Engineer: The target is NrdH-redoxin from a Thorarchaeota archaeon, with this sequence: MKATVYIAPQCPHAAKLIEFLAANGVEMEKKSILDGDNVVRELFEVSKQRAVPVAVIDGEVFVGFDRRVERRLKRKLEGTGSV

The starting minibinder is: HEEEEEEEEEEEEEEERRAFIESAAYFMAAYLERLIEKGASEEEIISELKWLLDFYPDPEIIKAMIKIFEEAAKEEGNSEIYKKLAEILKKKLQ

Predicted complex (target, then binder):
């Protein structure tokens, strides 16, 4: 499973999201909005928000990182890993 | 059982709200930081700040941005613009 993760430096929730995904073996492509205007545009197009972090996994969009986002992520990860 | 579930839902809603506040504040601060690093004029940076505030006028987001810019002002080379941005935001809260 691979996630595209849009981030900004020193954002605590982005750090927590990255740690969570890594602990669950999720491969990540990290894109910082400091890297370019194309990243900012891409983020808005996929999420319709001007916020970080944003994760995209199999076309599903996760904005921020809180208990509700964590629950959605856990359900998605369980669905892809079960036999 | 219902009272405990309602309290948990309210806590999760508040956590979600605060997470979004932080997410938007860090986005806006990083966006402006990129402009500063690219050498945009002070006038352009202030104009972009005002445009971002029209999009997210929430006082809690403004407070979060003030903290971010005050920390950034401790860096060499850019402290004056970060201080000015923080002061503009503080006046917005008045």
């Amino acid at each position: 499973m691979k996630a595209t993760v849009y981030i900004a430096p020193q954002c605590p929730h982005a750090a927590k999201l990255i740690e969570f995904l890594a602990a669950n073996g999720v491969e990540m492509e990290k894109k910082s909005i400091l890297d370019g205007d194309n990243v900012v545009r891409e983020l808005f197009e996929v999420s319709k928000q001007r916020a970080v972090p944003v994760a995209v996994i199999d076309g599903e969009v996760f904005v921020g990182f809180d208990r509700r986002v964590e629950r959605r992520l856990k359900r998605k990860l369980e669905g892809t890993g079960s036999v | 059982h219902e009272e405990e579930e309602e309290e948990e839902e309210e806590e999760e809603e508040e956590e979600e709200r605060r997470a979004f506040i932080e997410s938007a504040a860090y986005f806006m601060a990083a966006y402006l930081e990129r402009l500063i690093e690219k050498g945009a004029s002070e006038e352009e940076i202030i104009s972009e700040l005002k445009w971002l505030l029209d999009f997210y006028p929430d006082p809690e987001i403004i407070k979060a941005m003030i903290k971010i810019f005050e920390e950034a002002a401790k860096e060499e080379g850019n402290s004056e613009i970060y201080k000015k941005l923080a002061e503009i935001l503080k006046k917005k809260l008045q």

Analyst: Every structure and every effect on binding here is a computer prediction, not a measurement.

Engineer: What does F27Y do to the binder?

Analyst: It scores far below the starting design. Binder F27, on the first helix, nestles among target I33, V40, L43, R50, A51 and V52. With tyrosine, the complex cannot be modelled reliably. The added hydroxyl may be hard to accommodate in such a largely nonpolar pocket.

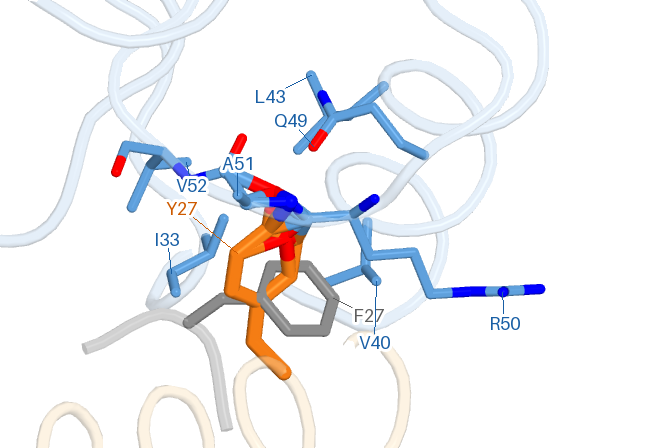
Binder F27Y among target I33, V40, L43 and V52, with the old side chain gray, the new one orange and target residues blue. Dashes in these pictures mark polar contacts in a single prediction; some don't hold up in repeat predictions, and the text doesn't count them.

Engineer: And E13Y, earlier on that helix?

Analyst: That is predicted to be very harmful. Binder E13 forms a salt bridge with target R68, and the tyrosine variant has no dependable placement on the target. Charge and shape both change, so the cause is unclear.

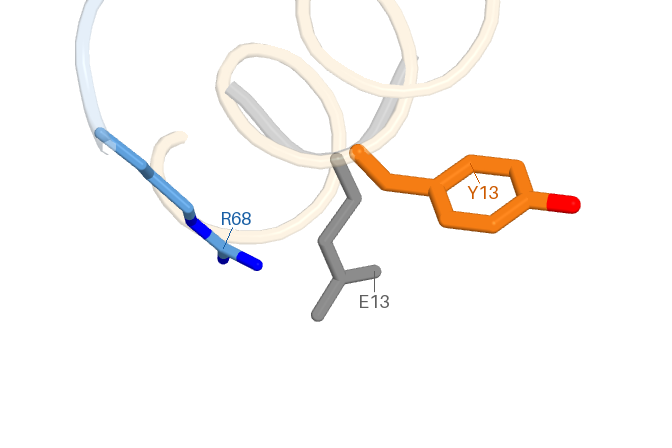
Binder E13Y near target R68, with the variant laid onto the earlier design's pose.

Engineer: How does F20V compare?

Analyst: It is far inferior by the score. The ring of binder F20 rests against target Q49 and A51. The variant yields no trustworthy complex, perhaps because valine, although hydrophobic, is too short to cover that surface.

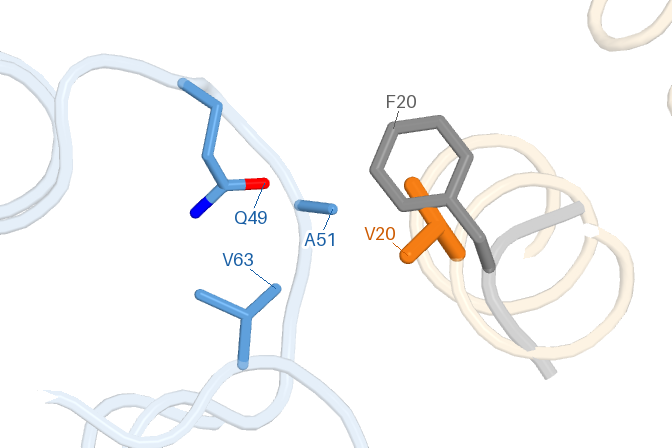
Binder F20V beside target Q49, A51 and V63.

Engineer: What about E13S?

Analyst: It scores far below the starting design, which remains the current lead. Serine is much shorter than glutamate and may not reach target R68 at all, but the binding arrangement is too uncertain to confirm that.

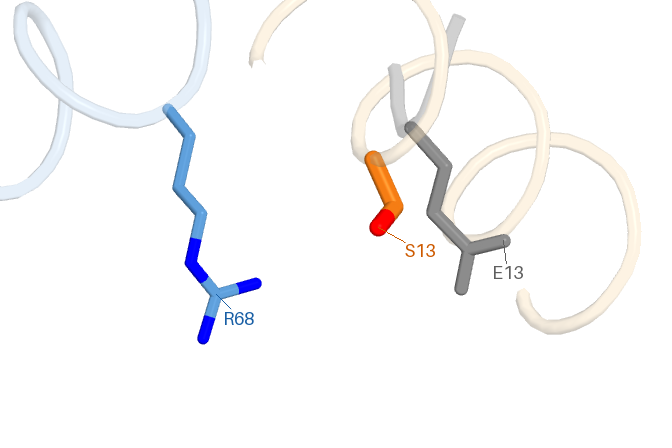
Binder E13S near target R68.

Engineer: How does the binder fare with E16T+S23A?

Analyst: This variant scores above the starting design and becomes the current lead. Binder E16 has a salt bridge to target R68, but also lies against the like-charged target D66. Threonine gives up the bridge and hydrogen-bonds to D66 instead, plausibly relieving repulsion.

At binder position 23, alanine loses serine's side-chain hydrogen bond and contact with target V52, while the backbone-to-backbone hydrogen bond survives. Binder Y26 also loses touch with target Q10. Neither replacement can take the credit alone.

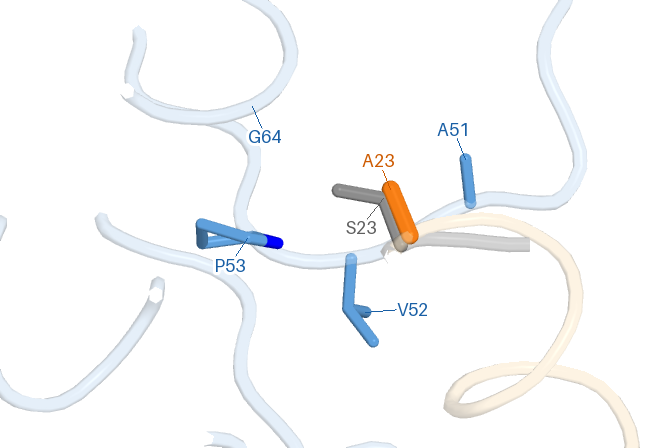
Binder S23A beside target A51, V52, P53 and G64.

Engineer: What happens on adding E37R?

Analyst: It is predicted to be helpful, and is carried into the current lead. Neither glutamate nor arginine at binder position 37 touches the target consistently. Elsewhere, binder T16 gains a backbone hydrogen bond to target D66, and binder Y26 regains target Q10. Any effect appears indirect, with no local contact to explain it.

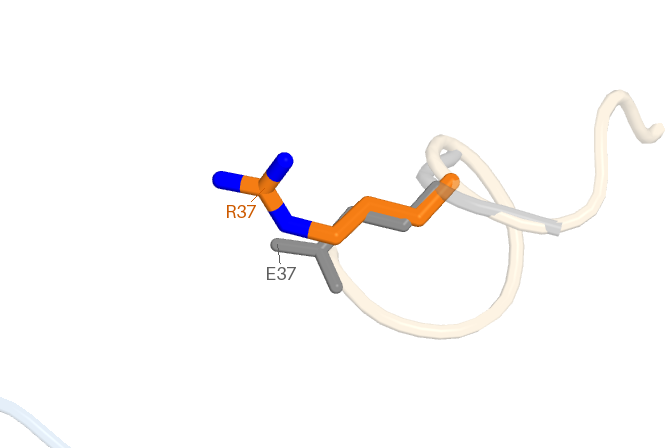
Binder E37R, with no target residue close enough to be drawn.

Engineer: Next is A23M.

Analyst: The variant scores far below the current lead. Binder A23 now nestles against target V52, with their backbones hydrogen-bonded. Methionine leaves the complex unresolved; a long side chain probably crowds a spot where the chains come so close.

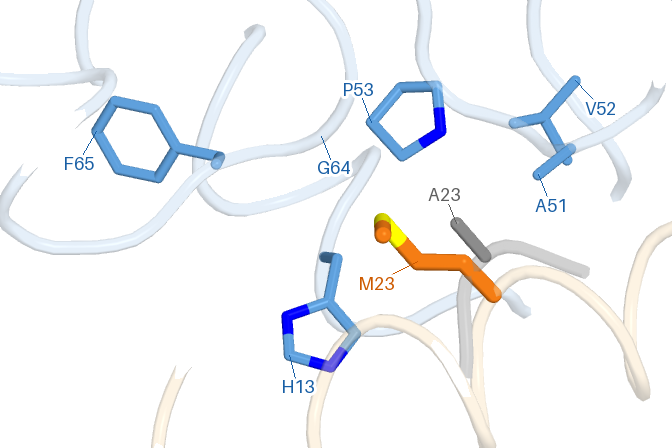
Binder A23M near target H13, V52, P53 and G64.

Engineer: And the shorter replacement A23V?

Analyst: Valine is also predicted to be very harmful, and no reliable complex emerges. It branches right beside the backbone, so even this modest enlargement may disturb the close approach to target V52.

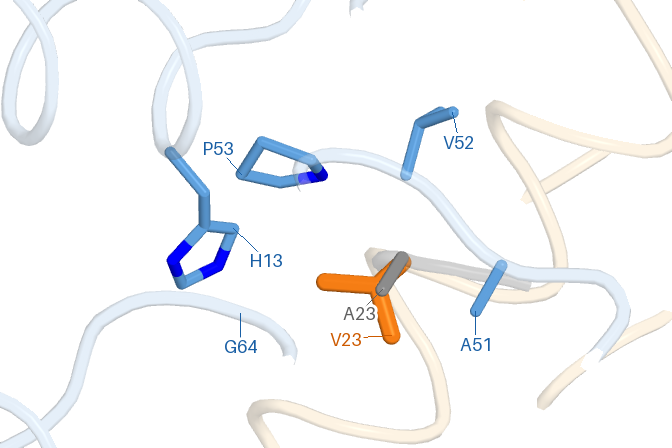
Binder A23V near target A51, V52, P53 and G64.

Engineer: What does the same replacement do one helical turn earlier, as A19V?

Analyst: That variant is superior by the score and takes over as the current lead. Binder A19 touches only target D66, whereas valine also reaches target H13 and G64. Binder F20 gains contact with target A51, though binder T16 loses its backbone hydrogen bond to D66. The extra methyl groups seem to fill space that alanine leaves open.

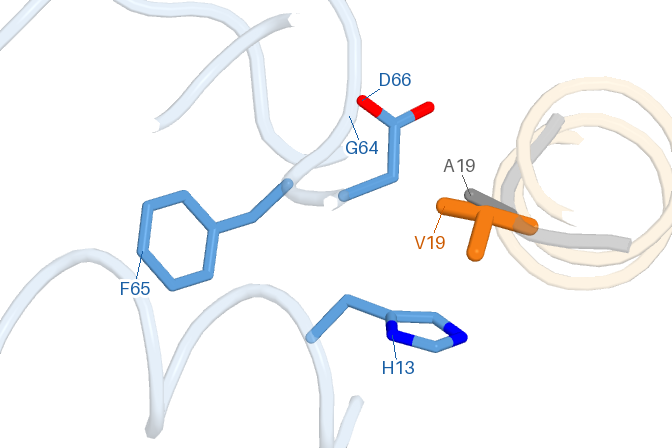
Binder A19V among target H13, G64, F65 and D66.

Engineer: How about T16K+R34S?

Analyst: Together they score far below the current lead. Binder T16 hydrogen-bonds to target D66, while binder R34 lies along target L34 and G36 and forms a salt bridge with target D37. Lysine might be repelled by the nearby target R68, and serine might be too short for arginine's contacts. With no dependable model of the complex, either could be responsible.

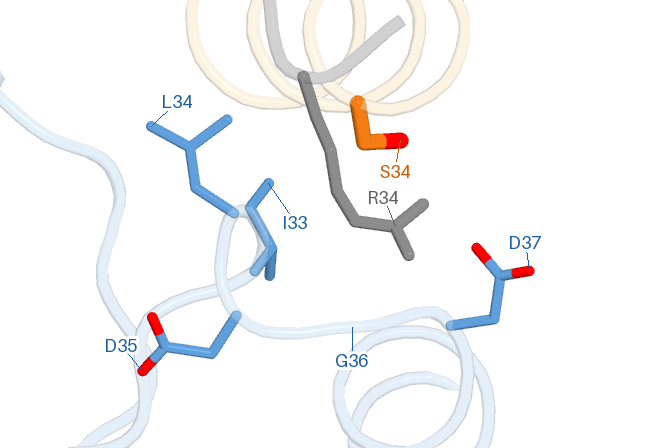
Binder R34S near target L34, G36 and D37.

Engineer: What is the outcome for A23R?

Analyst: It is greatly inferior by the score. Arginine puts a long, charged side chain where binder A23 fits closely against target V52, and the binder finds no convincing placement. Crowding is again the likely explanation.

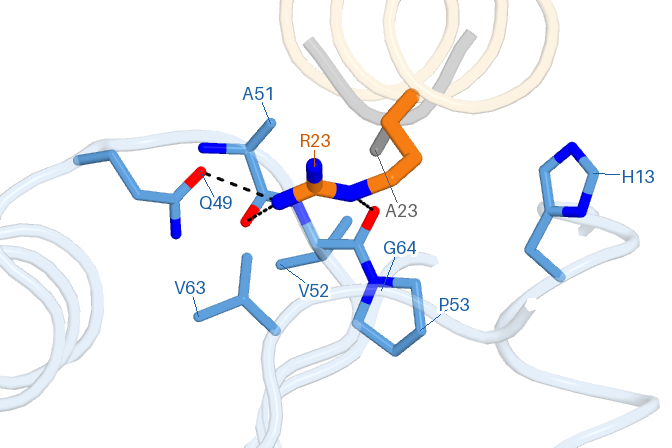
Binder A23R near target H13, A51, V52 and G64.

Engineer: And E33R+F55Y?

Analyst: The pair scores below the current lead. Binder E33 leans on target L34, whereas arginine only grazes target Q10. On the binder's second helix, Y55 keeps phenylalanine's contacts with target F44 and R50 and adds a hydrogen bond to the backbone of target K48. That extra bond does not bring a net gain, and the two replacements' effects cannot be separated.

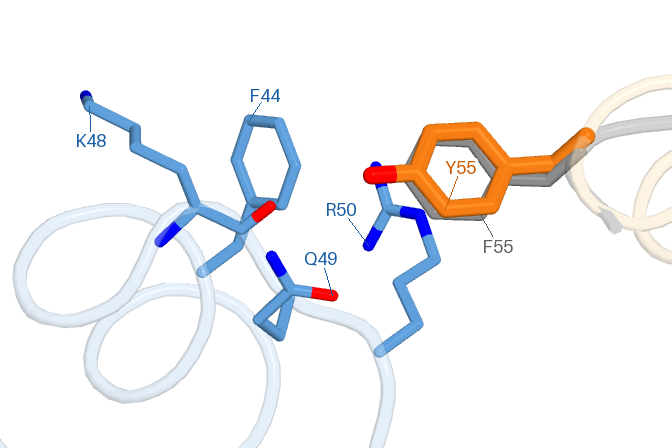
Binder F55Y beside target F44, K48, Q49 and R50.

Engineer: What does R34L do on its own?

Analyst: It is predicted to be harmless, scoring about level with the current lead, which keeps arginine. Leucine still touches target L34 and G36, and rests against target D37 without a salt bridge. Binder K38 forms one with D37 instead. Retained packing and this substitute charge pair may offset the loss.

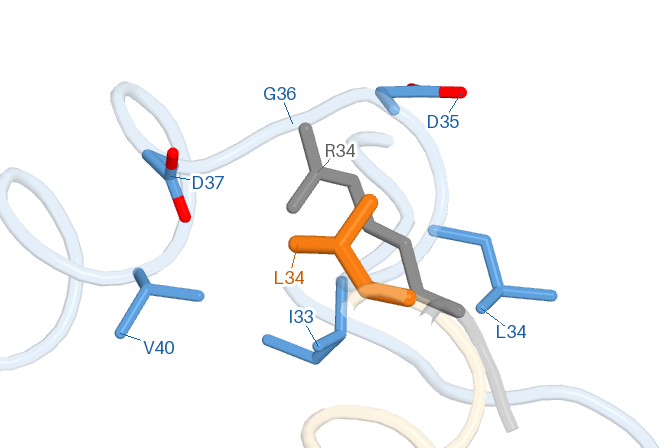
Binder R34L near target L34, G36 and D37.

Engineer: How does A23E turn out?

Analyst: It scores far below the current lead. Glutamate keeps alanine's backbone hydrogen bond and contact with target V52, reaches target H13, P53 and G64, and hydrogen-bonds to the backbone of target F65. However, binder F20 loses its contact with target V63. Squeezing a larger, charged group into this space probably costs more than the new contacts return.

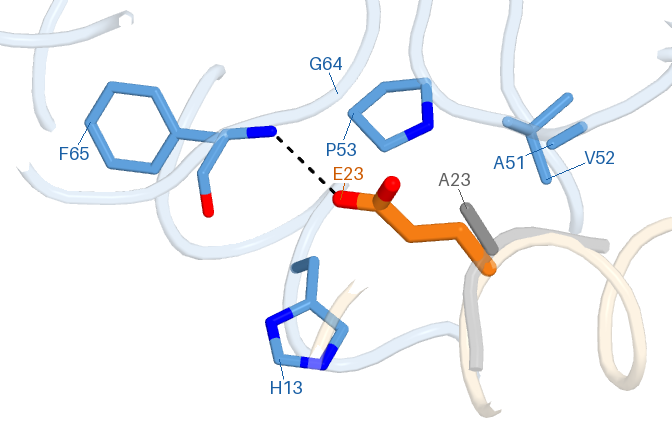
Binder A23E among target H13, V52, P53, G64 and F65.

Engineer: What about the combination A23M+F27Y?

Analyst: It is predicted to be very harmful, as each replacement is separately. This time there is a model to inspect. Binder M23 spreads beyond target V52 to A51, P53, V63 and G64, but its backbone hydrogen bond is gone. Binder Y27 keeps most of phenylalanine's neighbours but loses target V40. Binder V19 also parts from target D66, and binder F20 from target Q49 and V63. The pattern suggests that added bulk unseats the helix.

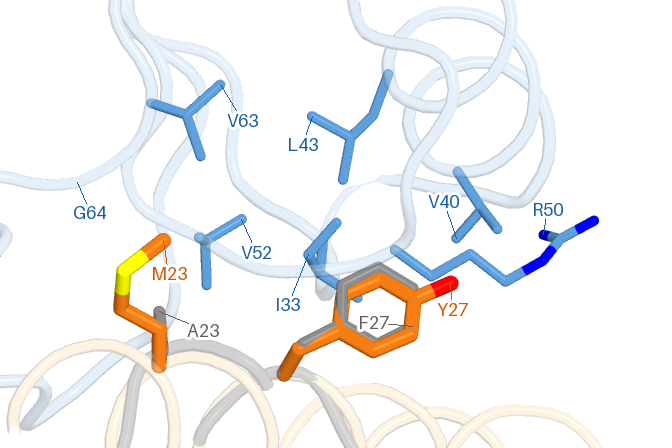
Binder A23M+F27Y near target I33, V40, L43, V52, V63 and G64.

Engineer: And E15P?

Analyst: By the score, it is far inferior. Binder E15 lies against target D66 and R67, forming a salt bridge with R67. Proline has no charge and lacks the backbone NH that a helix needs for hydrogen bonding. Either could matter, but the predicted complex is too uncertain to tell.

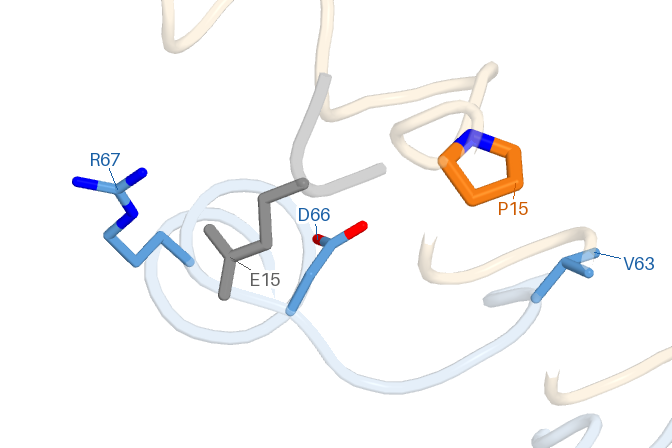
Binder E15P near target V63, D66 and R67, with the variant laid onto the earlier design's pose.

Engineer: What happens with the charge reversal E13R?

Analyst: It scores about the same as the current lead and is not adopted. In this design, binder E13 touches target R68 without a salt bridge, and arginine keeps that contact despite the like charges. A long, flexible, helix-friendly side chain may matter more here than its charge. That would fit tyrosine and serine too, although their results come from the starting design.

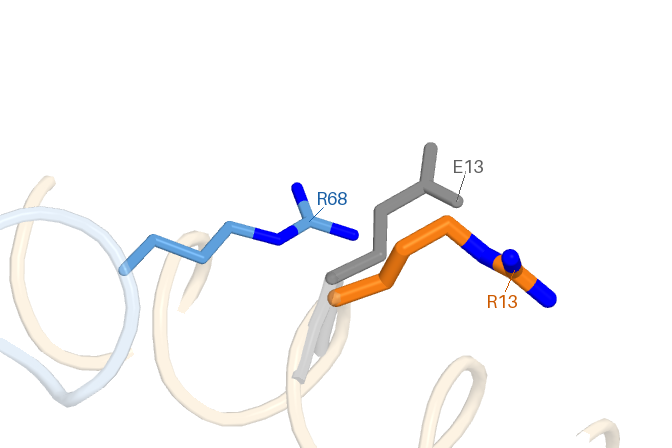
Binder E13R beside target R68.

Engineer: How does E4D+A23M compare?

Analyst: It scores far below the current lead. Binder position 4, in a loop, has no lasting target contact with either side chain. Binder M23 again extends over target A51, V52, P53, V63 and G64 without alanine's backbone hydrogen bond. Binder F20 loses target Q49 and V63, and binder F27 loses target L43. Methionine is the likely cause, given its similar result alone.

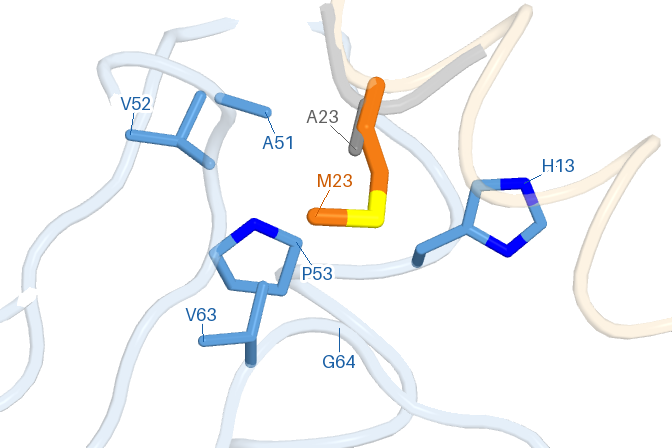
Binder A23M near target A51, V52, P53, V63 and G64.

Engineer: And E33S?

Analyst: It is predicted to be harmless, with no real gain, so the current lead keeps glutamate. Serine gives up the contact with target L34 and makes no persistent new one. That contact therefore seems dispensable, and its loss is unlikely to explain the E33R+F55Y result by itself.

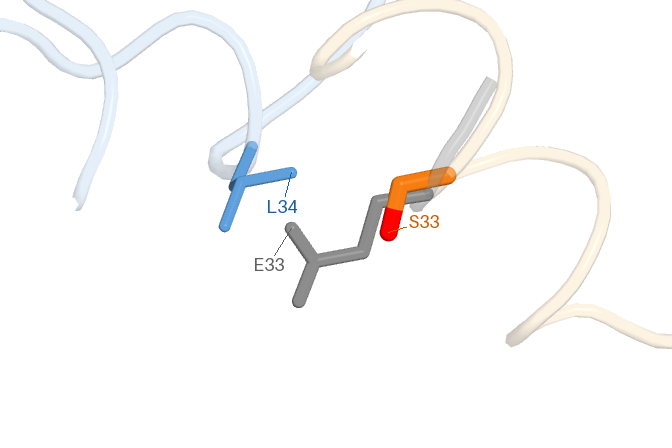
Binder E33S near target L34.

Engineer: Which design is best overall?

Analyst: The one carrying E16T+A19V+S23A+E37R. It scores far above the starting design, and its interface is predicted with confidence. Its sequence is: HEEEEEEEEEEEEEETRRVFIEAAAYFMAAYLERLIRKGASEEEIISELKWLLDFYPDPEIIKAMIKIFEEAAKEEGNSEIYKKLAEILKKKLQ

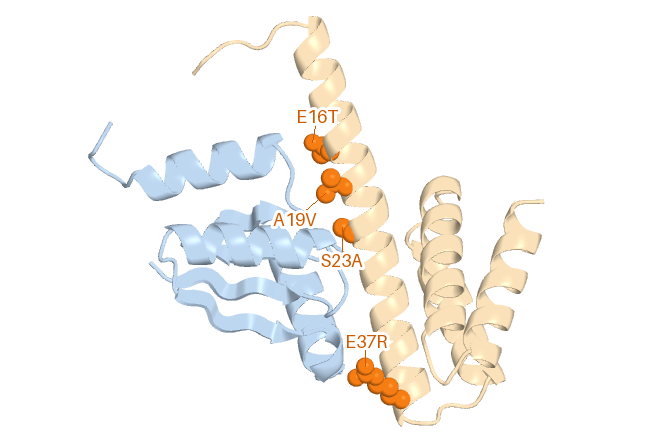
The whole final complex, with the target pale blue, the binder pale orange and side chains that differ from the start as orange spheres.

Engineer: So what does this target want from a binder?

Analyst: The predictions favor a closely seated helix with side chains sized to each site. They favor phenylalanine at binder position 27, in the pocket around target I33, V40, L43 and V52, and at position 20, over target Q49, A51 and V63. Binder position 23 should stay small, as alanine, where the backbones hydrogen-bond at target V52. Position 19 has room for valine against target H13, G64 and D66.

Along the charged patch, they favor glutamate at binder position 15 for target R67, and a long side chain of either charge at position 13 for target R68. Neutral threonine at position 16 appears to suit target D66, though its benefit is only seen together with S23A. Arginine is favored at binder position 37 without direct contact, while position 33 tolerates serine and position 34 leucine.

Other modelled contacts are not tested individually: binder E12 with target R68 and R71, binder E22 with target H13, binder Y26 with target Q10, C11 and P12, and binder W51, F55 and Y56 around target R50.

The predictions argue against bulk at binder position 23, tyrosine at 27, valine at 20, proline at 15, and serine or tyrosine at 13. They favor preserving the helix's close fit over adding contacts that disturb it.